Researcher: The target is a putative quinol monooxygenase from Actinomycetes, possibly one domain of it. The site spans helices, strands and loops, and the binder is a nanobody, numbered sequentially rather than by an antibody scheme.

Target: MERYVFAKVTARPGNGPALRAAAQRIVPATRAEDGCLAYGLFQSAEDENELWFSARWRDQDALDAHGVSAHVAVWLGEVDRLATGPVQVSVARDVSEGEGE

Starting nanobody: QVQLVETGGGLVQTGGSLRLSCKASGRTRIVYSMGWFRQAPGKERDFVAKIRSSDGSTTYADSVKGRFTISRDNASNMVYLLMNNLKPEDTAVYYCAASLWYGPSPGRTEFYAYWGQGTQVTVSS

This is the structural model for those sequences.
């Protein structure tokens, strides 16, 4: 079953540009992963320190592989240094078209 | 940086109980989840249990379900593992671990950035 993932992370005051740069660096590598069907990075229009991710993964194995990748390991080091807390992750299912009804 | 210190290990008879404790210190605000792994001699570290920091949701390895309970005290940055009905095969060094990331498969040690020194649990017959 496909995994839709939404995530949010907030930089500590003054760290917004650095955290965004760190997040931007993982986008090309993540999009190139086997099983990454979509991947986006967004900055909140209301809080420049707040970043959002949206992603669609083929299955749990693909999401697991993402979580142990070298580019995520580097990213999590930057989160430790720059953010107010851990990346907040929500997993969801697409219900826009009434799939399965 | 997060530092983890385990206590509570020891020698116990089959059928007995122990409670392990893990105190986290340092930048604990960035911890996504805390968990326990164990390593028997000559074996790899095996997942035991984890608890998510945000809402306290728990996950257990099948081999310990119904016997072990993970819990936490956010005010003291403590995580506990209550181990009931212990068996000789539970003998291992138990490690506290902390992750900074959502890890879909809980048994992958690569998801855990910080580890304690370990505490020995020995279950005799």
């Amino acid at each position: 079953m496909e995994r839709y993932v939404f995530a949010k992370v907030t930089a500590r005051p003054g760290n917004g540009p650095a955290l965004r740069a760190a997040a931007q660096r993982i986008v090309p590598a993540t999009r190139a992963e086997d099983g990454c069907l979509a991947y986006g990075l967004f900055q909140s229009a209301e809080d420049e320190n707040e970043l959002w991710f949206s992603a669609r993964w083929r299955d749990q194995d693909a999401l697991d592989a993402h979580g142990v990748s070298a580019h995520v390991a580097v990213w999590l080091g930057e989160v430790d240094r720059l953010a107010t807390g851990p990346v907040q992750v929500s997993v969801a299912r697409d219900v826009s078209e009434g799939e399965g009804e | 940086q997060v530092q983890l210190v385990e206590t509570g290990g020891g020698l116990v008879q089959t059928g007995g109980s122990l409670r392990l404790s893990c105190k986290a210190s340092g930048r604990t605000r960035i911890v996504y989840s805390m968990g326990w792994f164990r390593q028997a001699p000559g074996k790899e570290r095996d997942f035991v249990a984890k608890i998510r920091s945000s809402d306290g949701s728990t996950t257990y390895a099948d081999s310990v379900k119904g016997r072990f309970t993970i819990s936490r005290d956010n005010a003291s940055n403590m995580v506990y593992l209550l181990m009931n009905n212990l068996k000789p095969e539970d003998t291992a060094v138990y490690y506290c671990a902390a992750s900074l990331w959502y890890g879909p498969s809980p048994g992958r040690t690569e998801f855990y950035a910080y580890w304690g020194q370990g505490t020995q649990v020995t279950v005799s017959s």

Modeller: All structures and binding effects here are a model's predictions, not measurements. Residues belong to the binder unless marked as the target's.

Researcher: Is Arg27Ser/Ile30Asn likely to gain or lose affinity?

Modeller: Likely neither, so the starting design remains the current lead. In CDR1, Ser27 gives up arginine's salt bridge to target Asp80, while Asn30 adds hydrogen bonds to that aspartate, perhaps compensating.

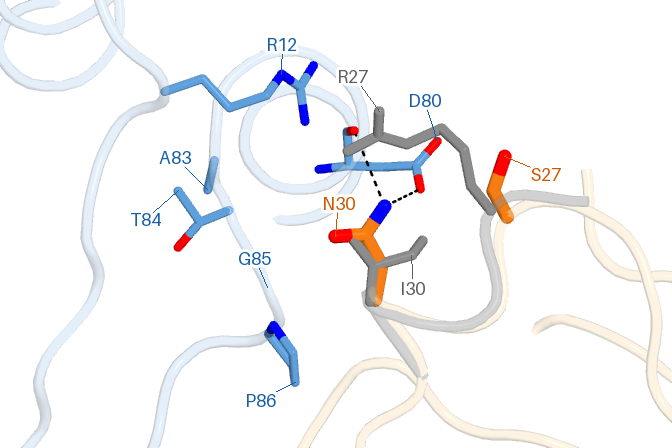
Arg27Ser/Ile30Asn near target Arg12 and Asp80, with old side chains gray, new ones orange and target residues blue. Only one of the repeated predictions is pictured each time, with dashes for its possible hydrogen bonds; a bond that most other predictions lack is treated as absent in the text.

Researcher: What does Ile30Phe/Leu100Arg do to affinity?

Modeller: It raises predicted affinity, and both mutations are kept. Isoleucine touched only target Asp80, whereas the broader Phe30 also covers target Val79 and Ala83 through Pro86. In CDR3, Leu100 grazed target Leu76; Arg100 packs against it, hydrogen-bonds to its backbone and pairs with target Asp80. Either change could explain the gain.

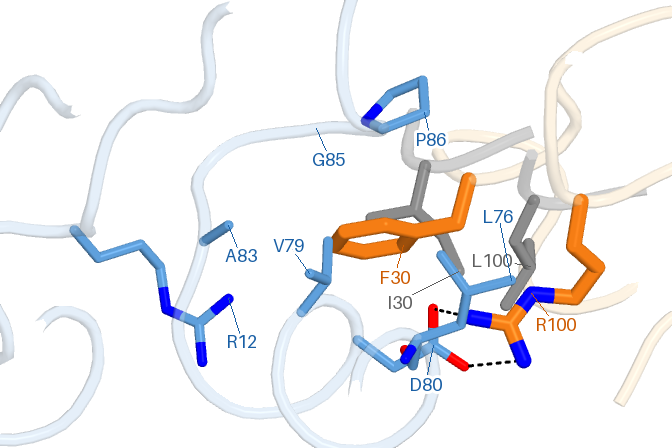
Ile30Phe/Leu100Arg beside target Leu76, Asp80 and Pro86.

Researcher: Is Tyr32Asp/Phe111Tyr harmful or helpful?

Modeller: Harmful, the model predicts. In CDR1, Tyr32 brushed target Pro86 through Val89, but Asp32 only skims target Val87. In CDR3, Tyr111 adds hydrogen bonds to target Asp64, yet Ser105 loses its backbone bond there and Phe30 leaves target Pro86. Those losses may outweigh the new bonds.

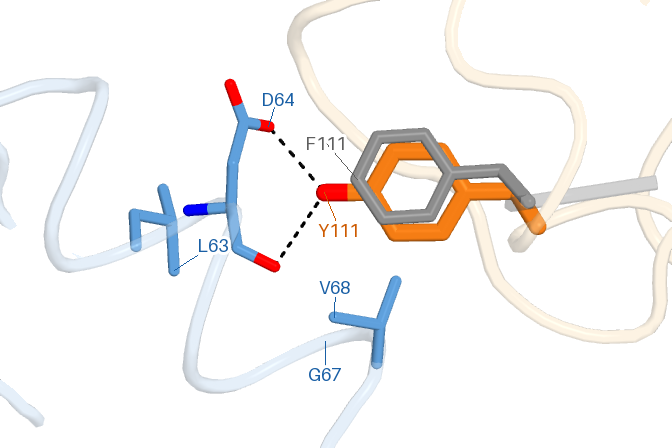
Phe111Tyr beside target Asp64, Gly67 and Val68.

Researcher: Does Phe30Tyr/Pro104Arg raise binding?

Modeller: No, predicted binding falls sharply. Tyr30 bonds to target Ala83's backbone but covers less surface. In CDR3, Arg104 forms a salt bridge with target Asp64 but loses proline's packing on target Leu63, and Ser105 sheds hydrogen bonds. The polar gains seem a poor exchange.

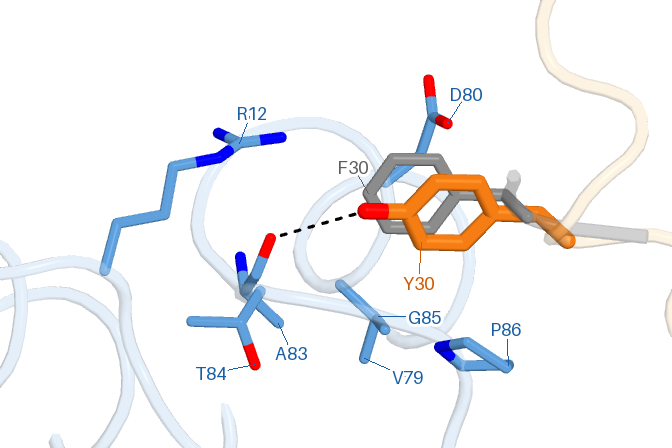
Phe30Tyr near target Asp80, Ala83 and Pro86.

Researcher: Does Ser54His/Glu110Val bind better or worse than the current lead?

Modeller: Worse, by prediction. CDR2 position 54 stays marginal, grazing target Val89 instead of Gln88. In CDR3, Val110 packs more closely on target Val68, but Pro104 slips off target Gln60 and Asp64, suggesting an unsettled loop.

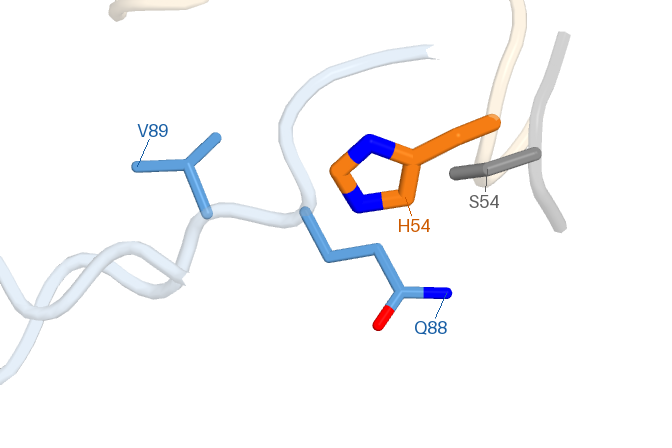
Ser54His near target Gln88 and Val89.

Researcher: Should Ser54Glu/Pro104Thr gain or lose affinity?

Modeller: It is expected to lose. Glu54 makes no lasting contact. Thr104 trades proline's packing on target Gln60, Leu63 and Asp64 for a hydrogen bond to the glutamine, again hinting that this position needs nonpolar contact.

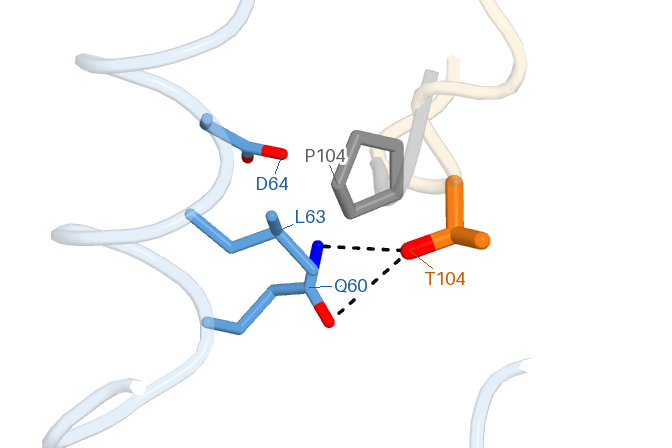
Pro104Thr beside target Gln60, Leu63 and Asp64.

Researcher: How does Tyr102Leu/Pro104Ala affect affinity?

Modeller: It greatly lowers predicted affinity. The model cannot place this variant reliably, so its contacts are unknown. Removing both Tyr102's ring from target Val89 and Val91 and proline's from target Leu63 may leave CDR3 poorly anchored.

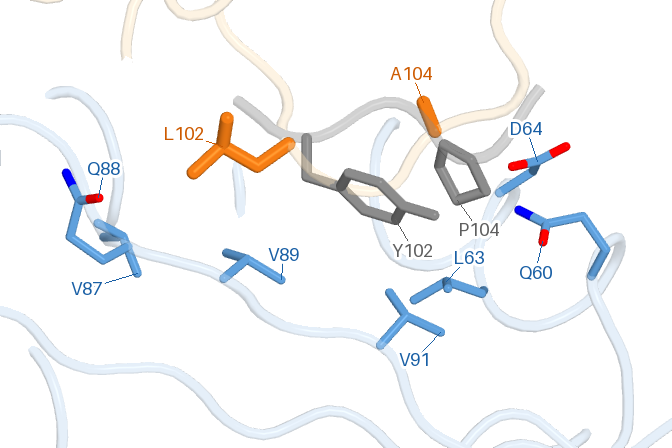
Tyr102Leu/Pro104Ala with target Leu63, Val89 and Val91.

Researcher: Does Trp101Phe/Glu110Asp harm or help?

Modeller: It is predicted to help, and becomes the current lead. Trp101 lay against target His66, Gly67 and Leu76. Phe101 leaves the histidine but adds target Val72, Val87 and Val89, so the smaller ring may fit this hydrophobic patch better. Asp110 also packs on target Val68, which glutamate only brushed.

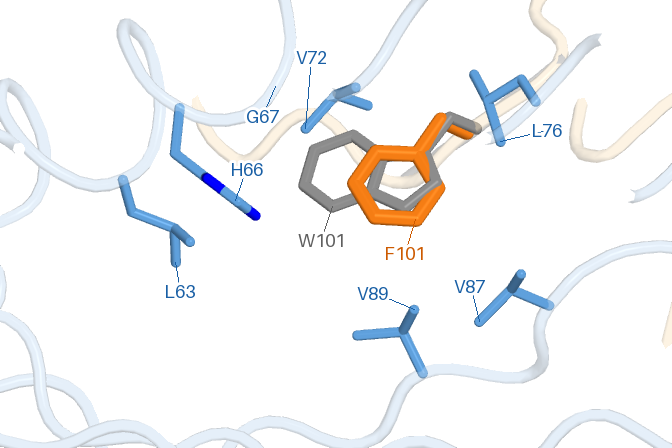
Trp101Phe among target Val72, Leu76, Val87 and Val89.

Researcher: Would Ser105Arg/Phe111Tyr raise binding?

Modeller: No, modelled binding drops steeply. Arg105 gains salt bridges to target Asp61 and Asp64 but forfeits serine's hydrogen bonds to target Gln60 and Asp64. Tyr111 again bonds to target Asp64. Short, well-placed bonds at 105 may matter more than charge pairing.

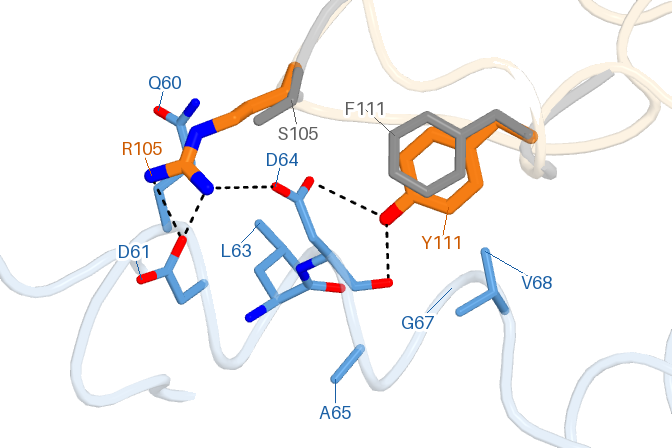
Ser105Arg/Phe111Tyr around target Gln60, Asp61 and Asp64.

Researcher: Is Gly103Pro/Pro104Phe better or worse than the current lead?

Modeller: Better in the prediction, so both carry forward. Phe104 keeps proline's contact with target Leu63, reaches target Val5, Gly67, Val89 and Val91, and makes a backbone hydrogen bond to target Gln60. Its ring thus bridges helix and strands. Pro103 loses glycine's faint touch on target Asp64 but may stiffen the loop.

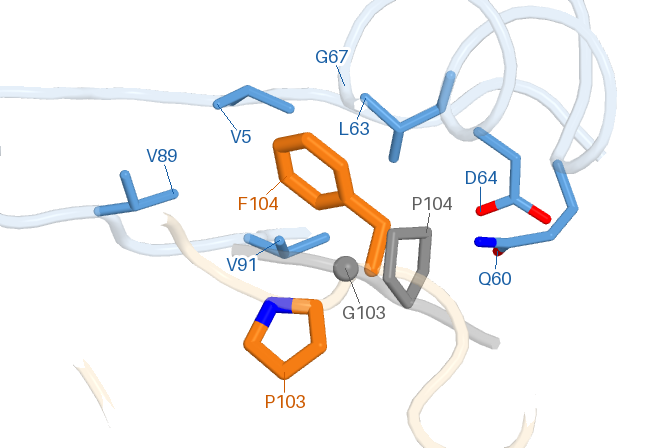
Gly103Pro/Pro104Phe near target Val5, Leu63, Val89 and Val91.

Researcher: Is affinity likely to rise or fall with Phe104Gln/Ser105Trp?

Modeller: It likely falls a long way, and no dependable pose emerges. Presumably polar glutamine suits the target's valines poorly, while bulky tryptophan cannot reproduce serine's bonding to target Gln60 and Asp64.

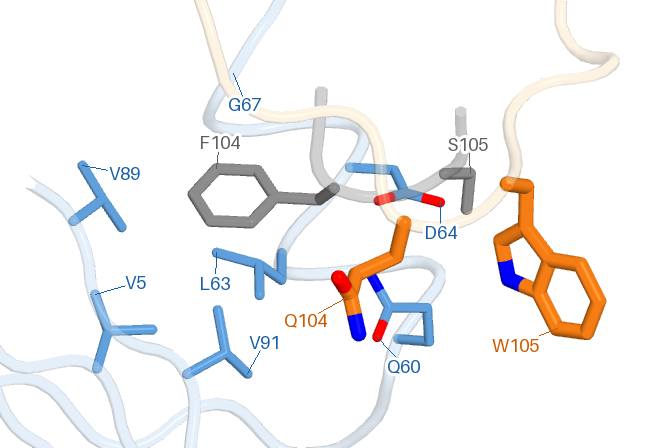
Phe104Gln/Ser105Trp with target Gln60, Leu63, Asp64 and Val89.

Researcher: What happens to affinity with Arg27Gly/Asp110Leu?

Modeller: Computed affinity is much lower. Gly27 loses the salt bridge to target Asp80, though Arg100 regains one. Leu110 touches target Val68 as aspartate did, and Arg108 leaves target Asp64. These contacts don't explain so large a drop.

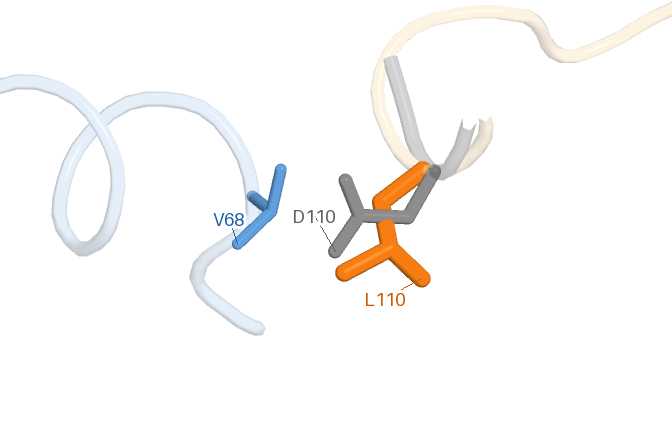
Asp110Leu beside target Val68.

Researcher: Is Arg29Ser/Tyr102His harmful or helpful?

Modeller: Helpful, as modelled, giving a new current lead. In CDR1, Ser29 gives up a bond to target Thr84's backbone but removes a positive charge near target Arg12, plausibly easing repulsion. His102 preserves tyrosine's packing on target Val89 and Val91. Meanwhile, Arg52 in CDR2 bonds to target Val89's backbone, and Arg100 pairs with target Asp80.

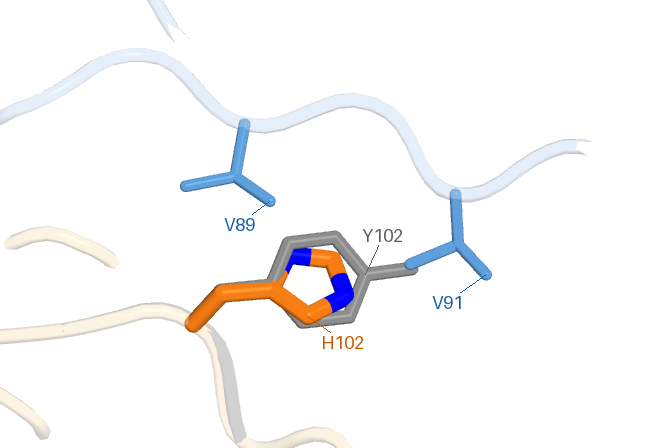
Tyr102His against target Val89 and Val91.

Researcher: Does Phe101Trp/Phe104Leu increase binding?

Modeller: No, predicted binding is far weaker. Trp101 loses target Gly67 and Val72. Leu104 touches only target Leu63 and Asp64, missing the strand valines that phenylalanine reached. Hydrophobicity apparently needs the matching shape too.

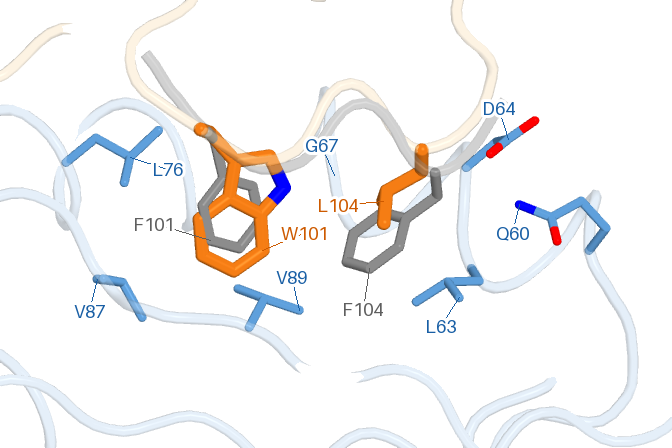
Phe101Trp/Phe104Leu near target Leu63, Leu76 and Val89.

Researcher: Does Tyr32Arg/Arg100Trp leave binding better or worse?

Modeller: Far worse, the model suggests, with no trustworthy placement. The mutations remove Tyr32, which now packs on target Pro86 and bonds to target Val89's backbone, and the charge that paired with target Asp80. Either loss could matter.

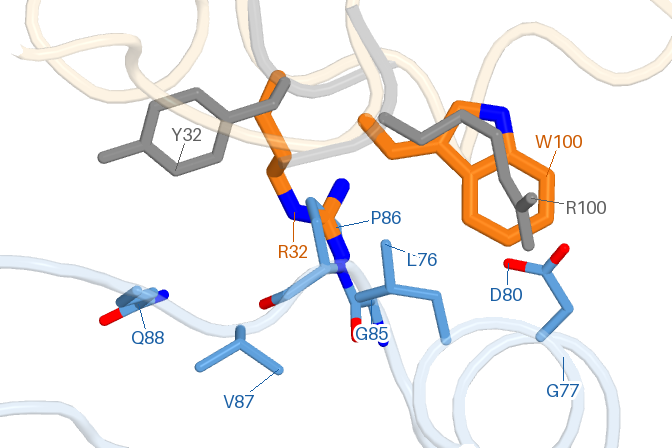
Tyr32Arg/Arg100Trp laid onto the earlier design's pose, near target Leu76, Asp80 and Pro86.

Researcher: Is Arg52Met/Phe104Trp likely to gain or lose affinity?

Modeller: Likely to lose a great deal. Met52 drops the bond to target Val89's backbone. Trp104 keeps most of phenylalanine's packing and bonds to target Asp64, but misses target Val5. Phe101 also leaves target Val72, Val87 and Val89, perhaps crowded by the larger ring.

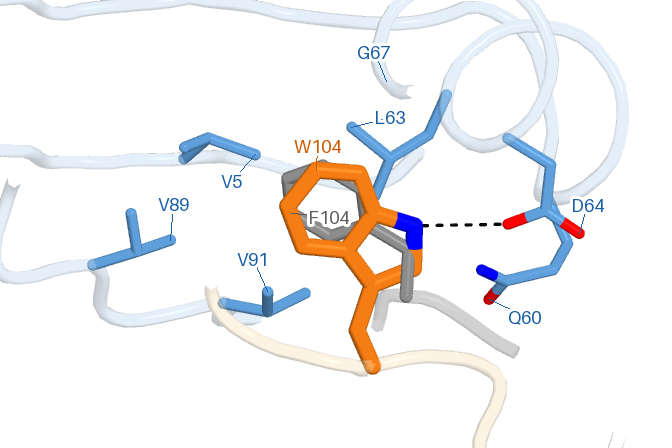
Phe104Trp among target Leu63, Asp64, Val89 and Val91.

Researcher: Which design is best overall?

Modeller: The one carrying Arg29Ser/Ile30Phe/Leu100Arg/Trp101Phe/Tyr102His/Gly103Pro/Pro104Phe/Glu110Asp. It is predicted to bind far better than the start, with a confidently modelled interface.

Final nanobody: QVQLVETGGGLVQTGGSLRLSCKASGRTSFVYSMGWFRQAPGKERDFVAKIRSSDGSTTYADSVKGRFTISRDNASNMVYLLMNNLKPEDTAVYYCAASRFHPFSPGRTDFYAYWGQGTQVTVSS

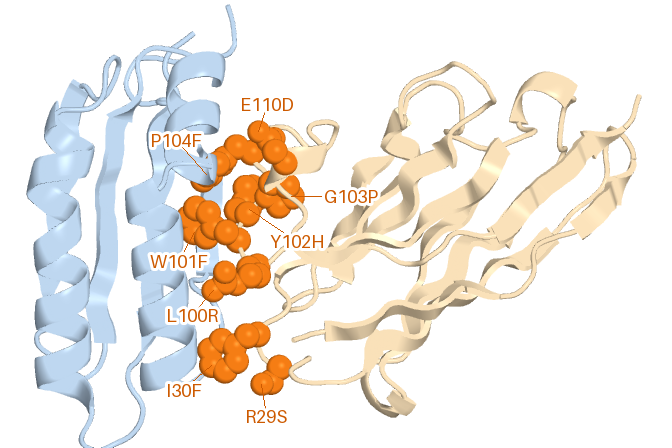
The final complex, with the target pale blue, the binder pale orange and side chains that differ from the start as orange spheres.

Researcher: What does this target want from a binder?

Modeller: The predictions favor rings on its hydrophobic surfaces: Phe101 and Phe104 between the helices and strand valines, His102 on target Val89 and Val91, Phe30 and Tyr32 around target Pro86, and Phe111 on target Val68. They also favor selective polar contacts: Arg100 with target Asp80, a small Ser105 bonding to target Gln60 and Asp64, and Arg52 reaching target Val89's backbone.

They disfavor tryptophan at 101, polar or differently sized side chains at 104, charges at 32, bulk at 105 and possibly positive charge near target Arg12. Extra bonds to target Asp64 repeatedly accompany predicted losses when existing contacts are sacrificed. Because every trial pairs mutations, these preferences for individual positions remain inferences.